# Designing a nanobody against a pentapeptide repeat protein

The target is a pentapeptide repeat-containing protein from Nostocales.

Target sequence: MRGADLRGSDLRGATLGQSCLEGADLSDADLRGAFLEEIFGNMDLTDANLMGAQVGIRDLRDAILCNTVMPDGSIRNDHC

Starting nanobody, numbered sequentially along its chain: EVQLVESGGGLVQAGGSLRLSCVASGIGANLDIAAWYRQPPGNERDWVATISDVGIGYADSVKGRFTVSRDNAKNTLYLQMNSLEPEDTATYYCWDIEKNIWGQGTLVTVSS

In silico complex, binder last:
Amino acid sequence: MRGADLRGSDLRGATLGQSCLEGADLSDADLRGAFLEEIFGNMDLTDANLMGAQVGIRDLRDAILCNTVMPDGSIRNDHC
Amino acid sequence: EVQLVESGGGLVQAGGSLRLSCVASGIGANLDIAAWYRQPPGNERDWVATISDVGIGYADSVKGRFTVSRDNAKNTLYLQMNSLEPEDTATYYCWDIEKNIWGQGTLVTVSS
């Protein structure tokens, strides 16, 4: 199981592919405006900010969403 | 201080086109990571498009009809809107993501 430690990272405007995000810990990450392409697997988005990011809702179905700011600015708390 | 000013909104008939502009001004102004959002009347703000040095993304509802671009020499972000539909009626906002600064918006009204 591959799991990058990206906690608290500044990833604004970055392009991130599925292999970088498989099992990744993105808690507290700033993903505003990021481009998240065809992501799969369990990633931790606790306290992450995805405002303005391109990501499909199906791409997040296995992710941990707790106090997570979604691309439209709304907050998801599915897992807390 | 950096300020963003949108322009180009107006009334247009369905099937028509408009080009919106967002000019960033002030010390340190740029639009390195920037987006367009829109707020339809009586609804919440929706993401439209994002542009940076490494990519461009669009909401599914506008793909193939809208094109975001920028002119770095003029610190200007553009949104070309083609094949407009009444559902595109909204106030359109420019957002400097890096600096977390929003413009005041420009109203687009699409009549049938």

All structures and binding changes here come from computer prediction and scoring, not from laboratory measurement.

## Gly55Asp

Gly55Asp, in the binder's CDR2, gives much stronger predicted binding. Glycine only grazes the target's Phe35, whereas aspartate packs against that ring and hydrogen-bonds to the target's Thr15. A short carboxylate suits a neighboring hydroxyl, which may explain the gain, though the pose also shifts and rearranges other contacts. This variant becomes the baseline.

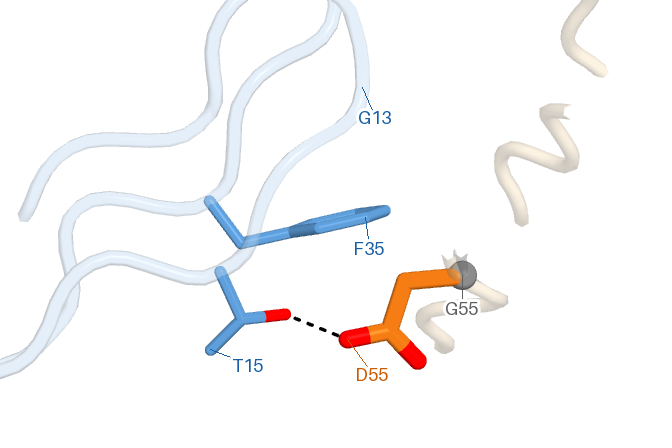
Gly55Asp near target Gly13, Thr15 and Phe35, with the old side chain gray, the new one orange and target residues blue. Throughout, dashed lines are the polar contacts of just the one model drawn; the text goes by what most predictions agree on, which may be fewer bonds.

## Gly57Ala

The CDR2 variant Gly57Ala is inferior by the score. Alanine turns a glancing contact with the target's Phe35 into packing, so the contacts do not explain the decline. The backbone may need glycine's flexibility here.

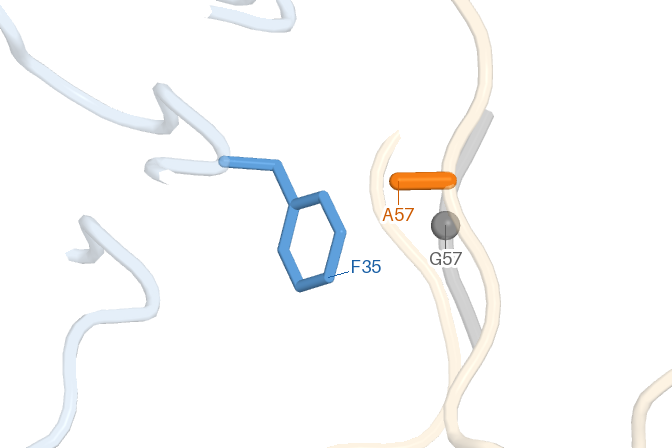
Gly57Ala beside target Phe35.

## Ser52Gln and Val54Ala

With Ser52Gln and Val54Ala together in CDR2, the nanobody is expected to be a much weaker binder. In the baseline, Ser52 hydrogen-bonds to the backbone of the target's Gly13, and Val54 rests against the target's Ala14. The variant has no reliably predicted pose, and this comparison cannot separate the two mutations.

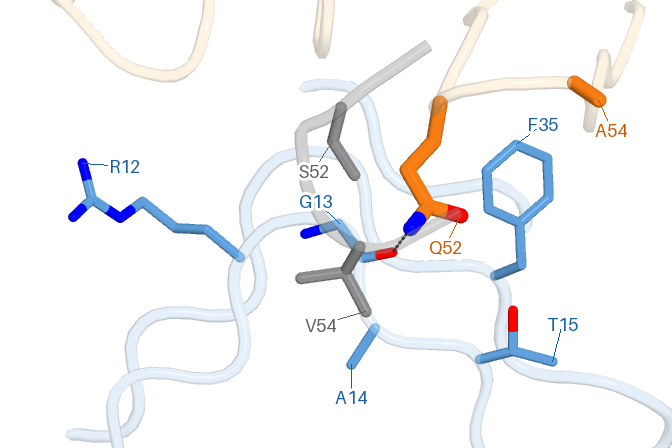
Ser52Gln and Val54Ala near target Arg12, Gly13, Ala14, Thr15 and Phe35.

## Asp55Trp

Predicted binding is far weaker with Asp55Trp. Tryptophan spreads over the target's Gly13, Thr15, Ala34, Phe35 and Gln54 and hydrogen-bonds to its Gly33 backbone. However, the hydrogen bond to Thr15 disappears, and the binder's Trp47 and Thr50 stop packing on Phe35. The large ring probably gains its contacts at the expense of better ones.

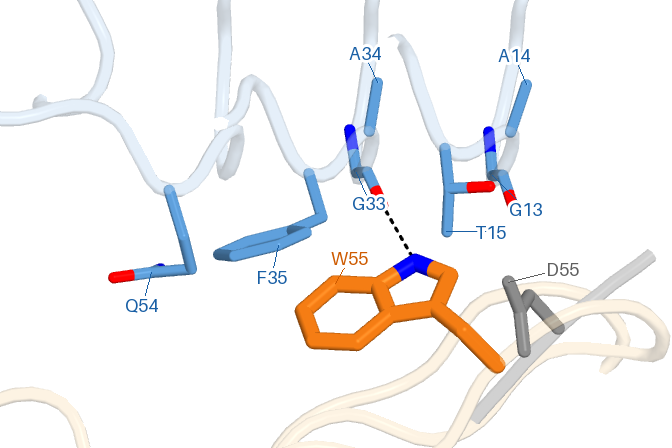
Asp55Trp among target Gly13, Thr15, Gly33, Ala34, Phe35 and Gln54.

## Ser52Gln

Ser52Gln alone is far inferior by the score. Again the model cannot place the binder with confidence, so this mutation is enough to reproduce the paired variant's decline. Serine reaches the target's Gly13 backbone with a very short side chain, and glutamine is probably too long for that space.

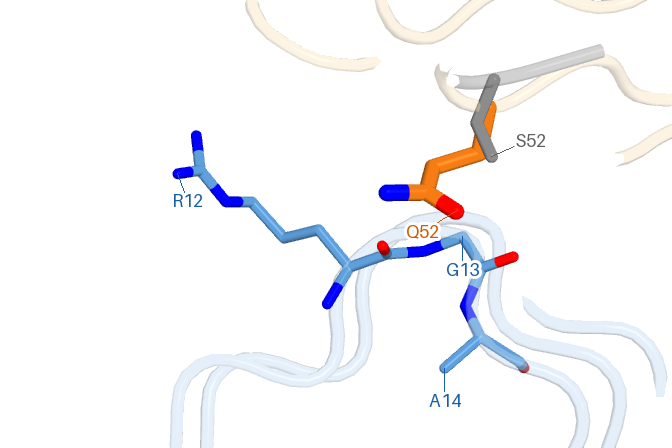
Ser52Gln overlaid on the baseline pose near target Arg12, Gly13 and Ala14.

## Glu98Gln

In CDR3, Glu98Gln makes predicted binding much weaker. The baseline's Glu98 forms a salt bridge with the target's Arg12 and a backbone hydrogen bond to its Arg32, while the variant has no dependable pose. Glutamine keeps the shape but drops the charge, suggesting that negative charge matters beside these arginines.

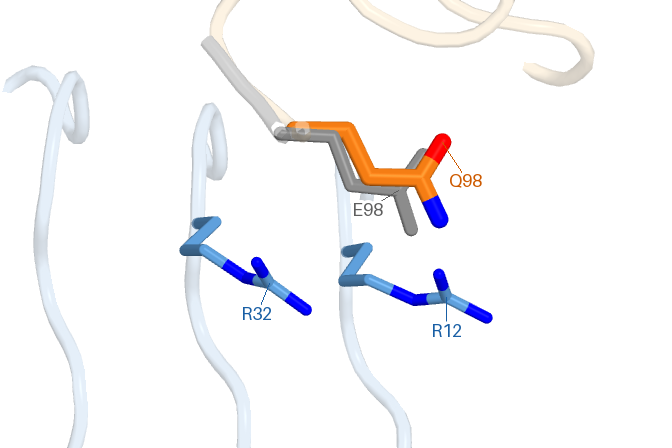
Glu98Gln overlaid on the baseline pose near target Arg12 and Arg32.

## Ile56Val

Ile56Val, in CDR2, is about equal to the baseline by the score. Both side chains only brush the target's Phe35, so removing a methyl group apparently costs little. The binder's Ser52 gains packing on the target's Gly13, without clear benefit. Ile56 stays.

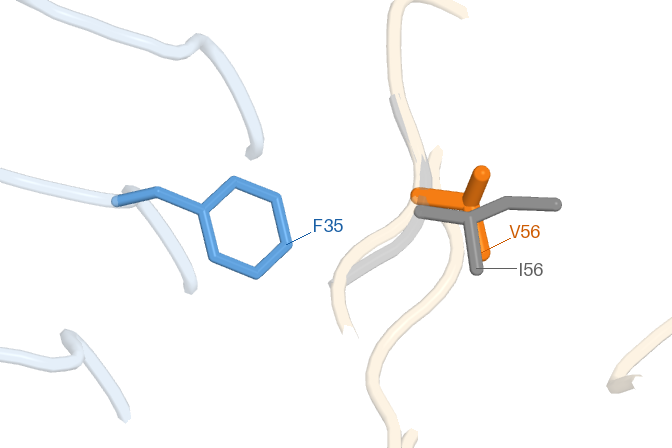
Ile56Val beside target Phe35.

## Ser52Asn and Gly57Arg

Combining Ser52Asn with Gly57Arg yields what is expected to be a far weaker binder. Asn52 keeps the hydrogen bond to the target's Gly13 backbone and adds packing there. Arg57 lies against the target's Phe35 and forms a salt bridge with its Glu37. The binder's Val54 loses contact with the target's Ala14, but the contacts hardly explain so large a drop. Either enlarged side chain could be straining CDR2.

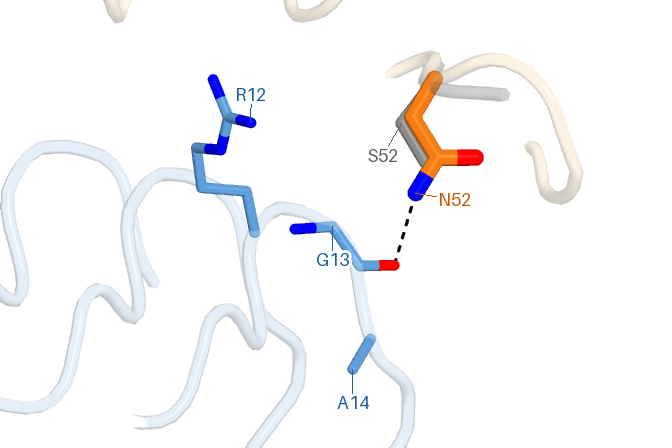
Ser52Asn near target Arg12, Gly13 and Ala14.

## Thr50Leu

By the score, the CDR2 mutation Thr50Leu is far inferior. Threonine packs on the target's Phe35, and leucine touches both Phe35 and Gly33. No lost contact accounts for the result, though leucine may be too bulky or too nonpolar for this site.

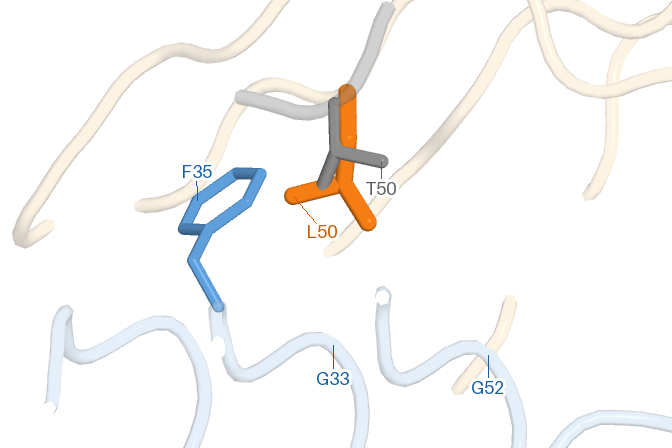
Thr50Leu near target Gly33, Phe35 and Gly52.

## Gly57Val

Gly57Val weakens predicted binding. Valine packs against the target's Phe35, but the binder's Ser52 and Asp55 lose their hydrogen bonds to the target's Gly13 and Thr15, and its Val54 leaves the target's Ala14. As with alanine, adding a side chain at 57 seems to suit the loop poorly.

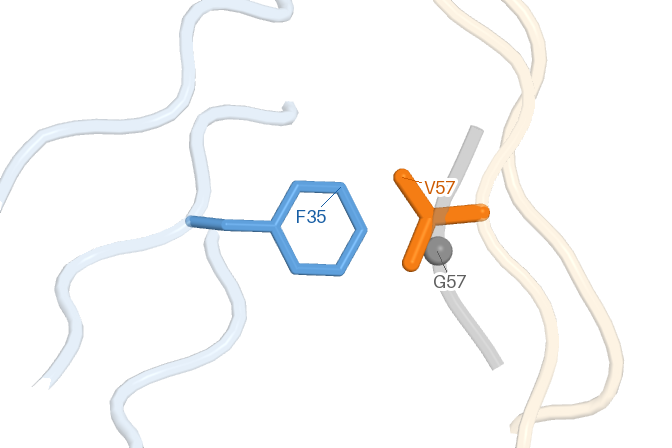
Gly57Val beside target Phe35.

## Ile56Thr

Predicted binding is essentially unchanged by Ile56Thr. Threonine, like isoleucine, makes only marginal contact with the target's Phe35, and the binder's Ser52 again picks up packing on the target's Gly13. Tolerance of a hydroxyl suggests that position 56 need not be hydrophobic.

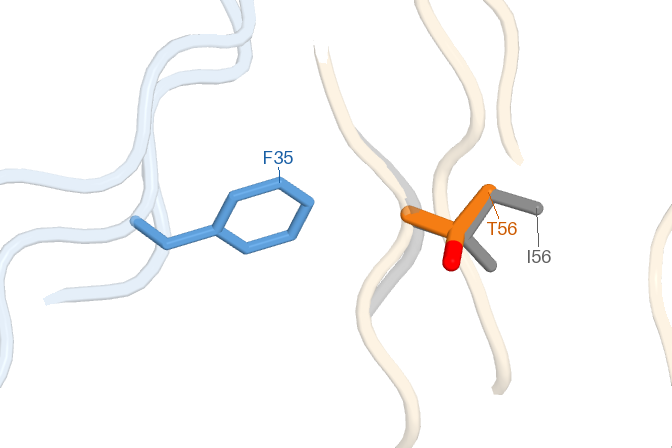
Ile56Thr beside target Phe35.

## Ile56Leu

Ile56Leu is on a par with the baseline by the score. Leucine skims the target's Gln54 as well as its Phe35, but engages neither closely. Moving the branch point appears to matter little at the edge of the interface. The baseline still carries only Gly55Asp.

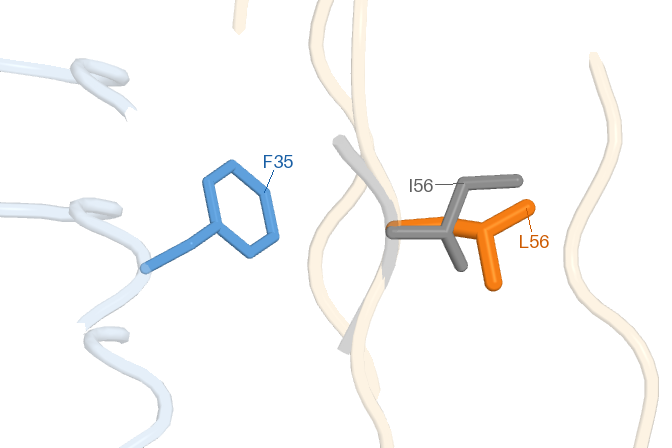
Ile56Leu beside target Phe35.

## Asn100Asp

The CDR3 variant Asn100Asp is expected to be a stronger binder. Asparagine packs on the target's Met51, while the similarly sized aspartate forms a salt bridge with its Arg32, a likely source of the gain. The pose shifts too: the binder's Tyr37 regains packing on Met51 and a hydrogen bond to the target's Gly52 backbone, while its Ser52 loses the bond to the target's Gly13. Asp100 joins Asp55 in the baseline.

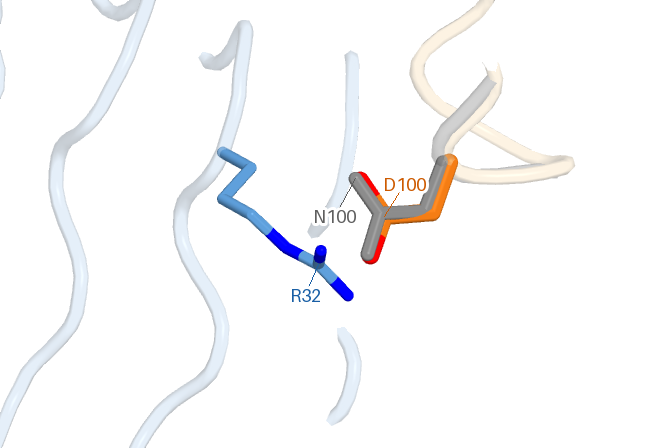
Asn100Asp beside target Arg32.

## Thr50Phe and Ile56Met

Together, Thr50Phe and Ile56Met are far inferior by the score. In the current baseline, Thr50 packs on the target's Gly33 and Phe35 and hydrogen-bonds to its Gly52 backbone, while Ile56 remains peripheral. No trustworthy pose emerges for the variant. Earlier results make the bulky Phe50 the likelier cause, but neither mutation is tested alone.

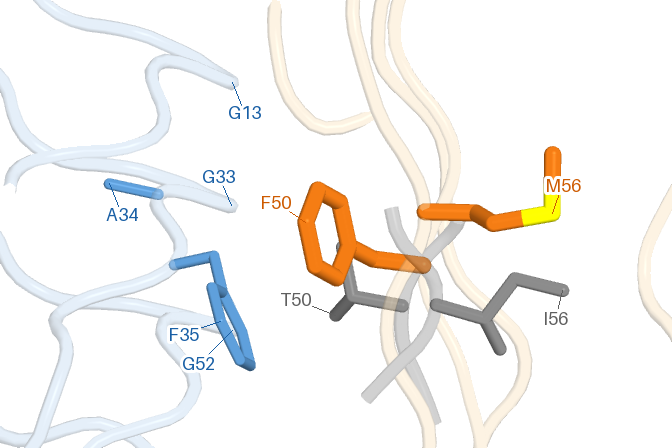
Thr50Phe and Ile56Met near target Gly13, Gly33, Ala34, Phe35 and Gly52.

## Gly57Asp and Ile97Leu

Predicted binding becomes much weaker when Gly57Asp is paired with Ile97Leu. The baseline's Gly57 lightly touches the target's Phe35 and Gln54, and Ile97, in CDR3, packs against its Arg32. The variant's placement is too uncertain to show new contacts. Losing the glycine, reshaping the contact with Arg32, or both could be responsible.

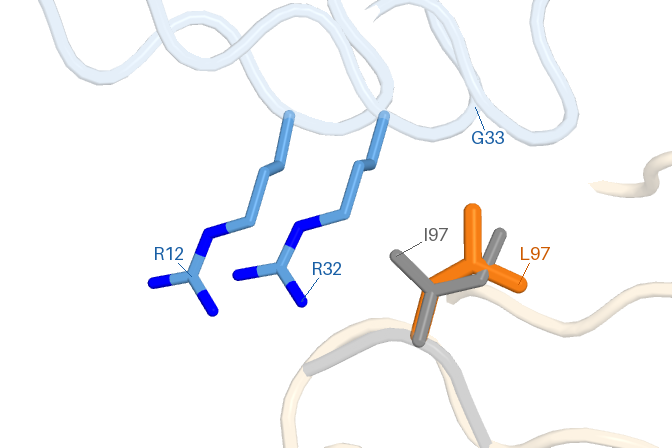
Ile97Leu overlaid on the baseline pose near target Arg12, Arg32 and Gly33.

## Asp100Glu

Asp100Glu is expected to be a weaker binder than the baseline. The salt bridge to the target's Arg32 survives, and the binder's Ile97 gains a backbone hydrogen bond to that arginine. However, the binder's Trp95 stops packing on Arg32, its Tyr37 stops packing on the target's Gly52, and its Glu98 loses a backbone hydrogen bond to the target's Arg12. In this setting, the longer side chain seems to unsettle its neighbors.

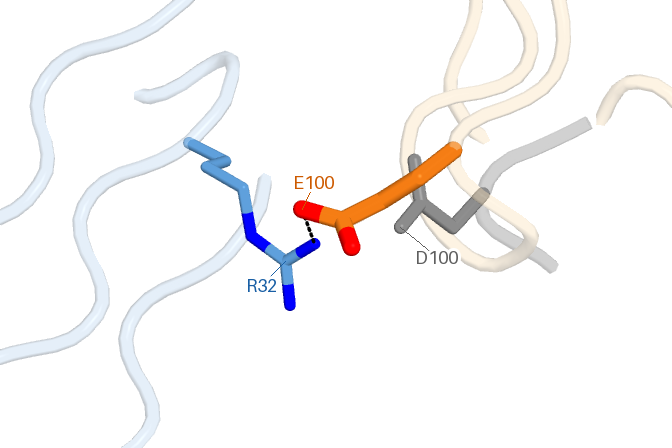
Asp100Glu beside target Arg32.

## Thr50Leu with Asp100 present

On the Asp100 baseline, Thr50Leu gives far weaker predicted binding. Leucine keeps the packing on the target's Gly33 and Phe35 but cannot supply threonine's hydrogen bond to the target's Gly52 backbone. The pose shifts, and the binder's Tyr37 loses its own bond to that backbone. Since leucine also scores poorly in the earlier baseline, where Thr50 lacks this bond, size is probably part of the problem.

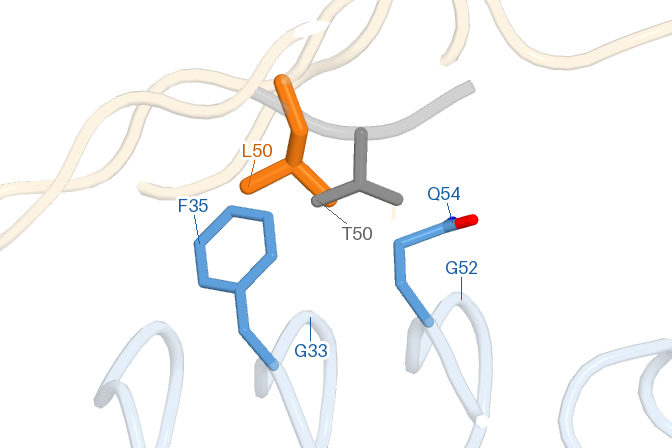
Thr50Leu near target Gly33, Phe35, Gly52 and Gln54.

## Ile33Leu and Asp100Glu

Ile33Leu, in CDR1, combined with Asp100Glu is superior by the score. Ile33 packs on the target's Gly13, whereas Leu33 reaches its Arg12 too. Glu100 keeps the salt bridge with the target's Arg32 and also packs against it. Elsewhere, the binder's Lys63 gains a salt bridge with the target's Glu37, and its Glu98 loses the backbone hydrogen bond to Arg12.

Because Asp100Glu alone is inferior on the same baseline, Leu33 appears to make the difference, although it is untested alongside Asp100. Both mutations are carried forward.

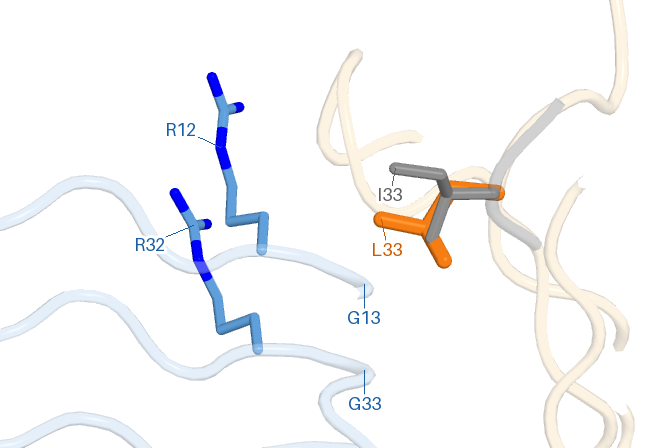
Ile33Leu near target Arg12, Gly13, Arg32 and Gly33.

## Glu100Ile

With Glu100Ile, predicted binding is weaker. Isoleucine gives up the salt bridge and packing with the target's Arg32 and settles against its Met51. The pose shifts, and the binder's Tyr37 loses its contact with Met51 and its hydrogen bond to the target's Gly52 backbone. Hydrophobic contact seems a poor substitute for charge pairing here, so Glu100 stays.

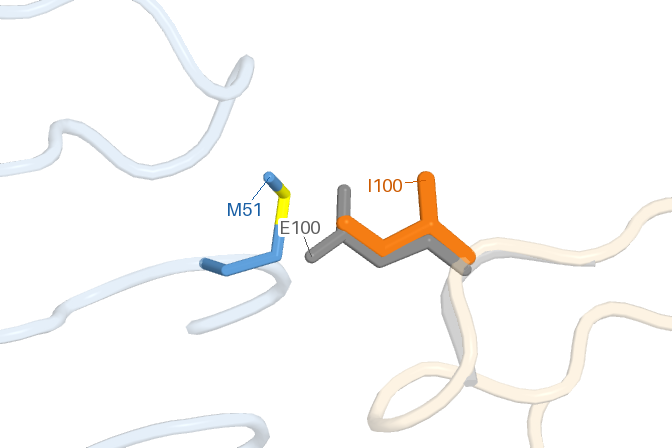
Glu100Ile beside target Met51.

## The final design and what the target favors

The best design carries Ile33Leu, Gly55Asp and Asn100Glu. Its interface is confidently modelled, and its predicted binding is much stronger than that of the starting nanobody.

Final sequence: EVQLVESGGGLVQAGGSLRLSCVASGIGANLDLAAWYRQPPGNERDWVATISDVDIGYADSVKGRFTVSRDNAKNTLYLQMNSLEPEDTATYYCWDIEKEIWGQGTLVTVSS

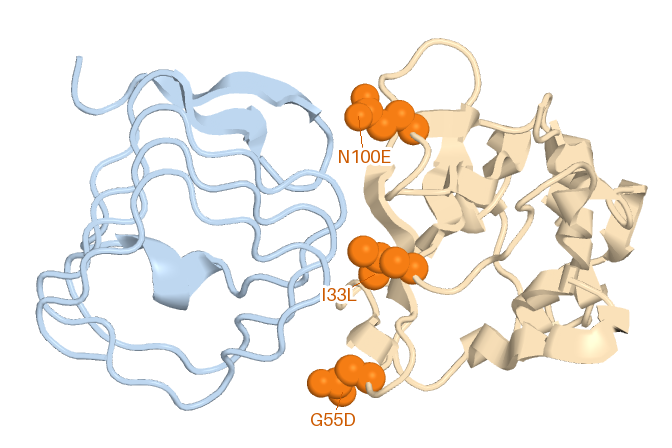
The final complex, with the target pale blue, the binder pale orange and side chains that differ from the start as orange spheres.

The predictions favor acidic binder residues at three places: Asp55 beside the target's Thr15 and Phe35, Glu98 near its Arg12, and a carboxylate at 100 facing its Arg32. Aspartate beats glutamate at 100 when Ile33 is present, but the top-scoring combination is Glu100 with Leu33, which covers the target's Arg12 and Gly13.

In the model, the binder's Tyr37, Trp47, Trp95 and Trp102 pack around the target's Met51 and Gly52, and its Ile97 rests on the target's Arg32. The aromatic residues are never varied, so their importance is inferred from contacts alone.

Elsewhere in CDR2, the predictions favor small residues: Thr50, Ser52 and Gly57. Position 56 tolerates valine, threonine or leucine without gain. They disfavor enlarging 50, 52 or 57, placing tryptophan at 55, and removing the charge at 98 or 100. Extra contacts around the target's Phe35 are not enough on their own to strengthen predicted binding.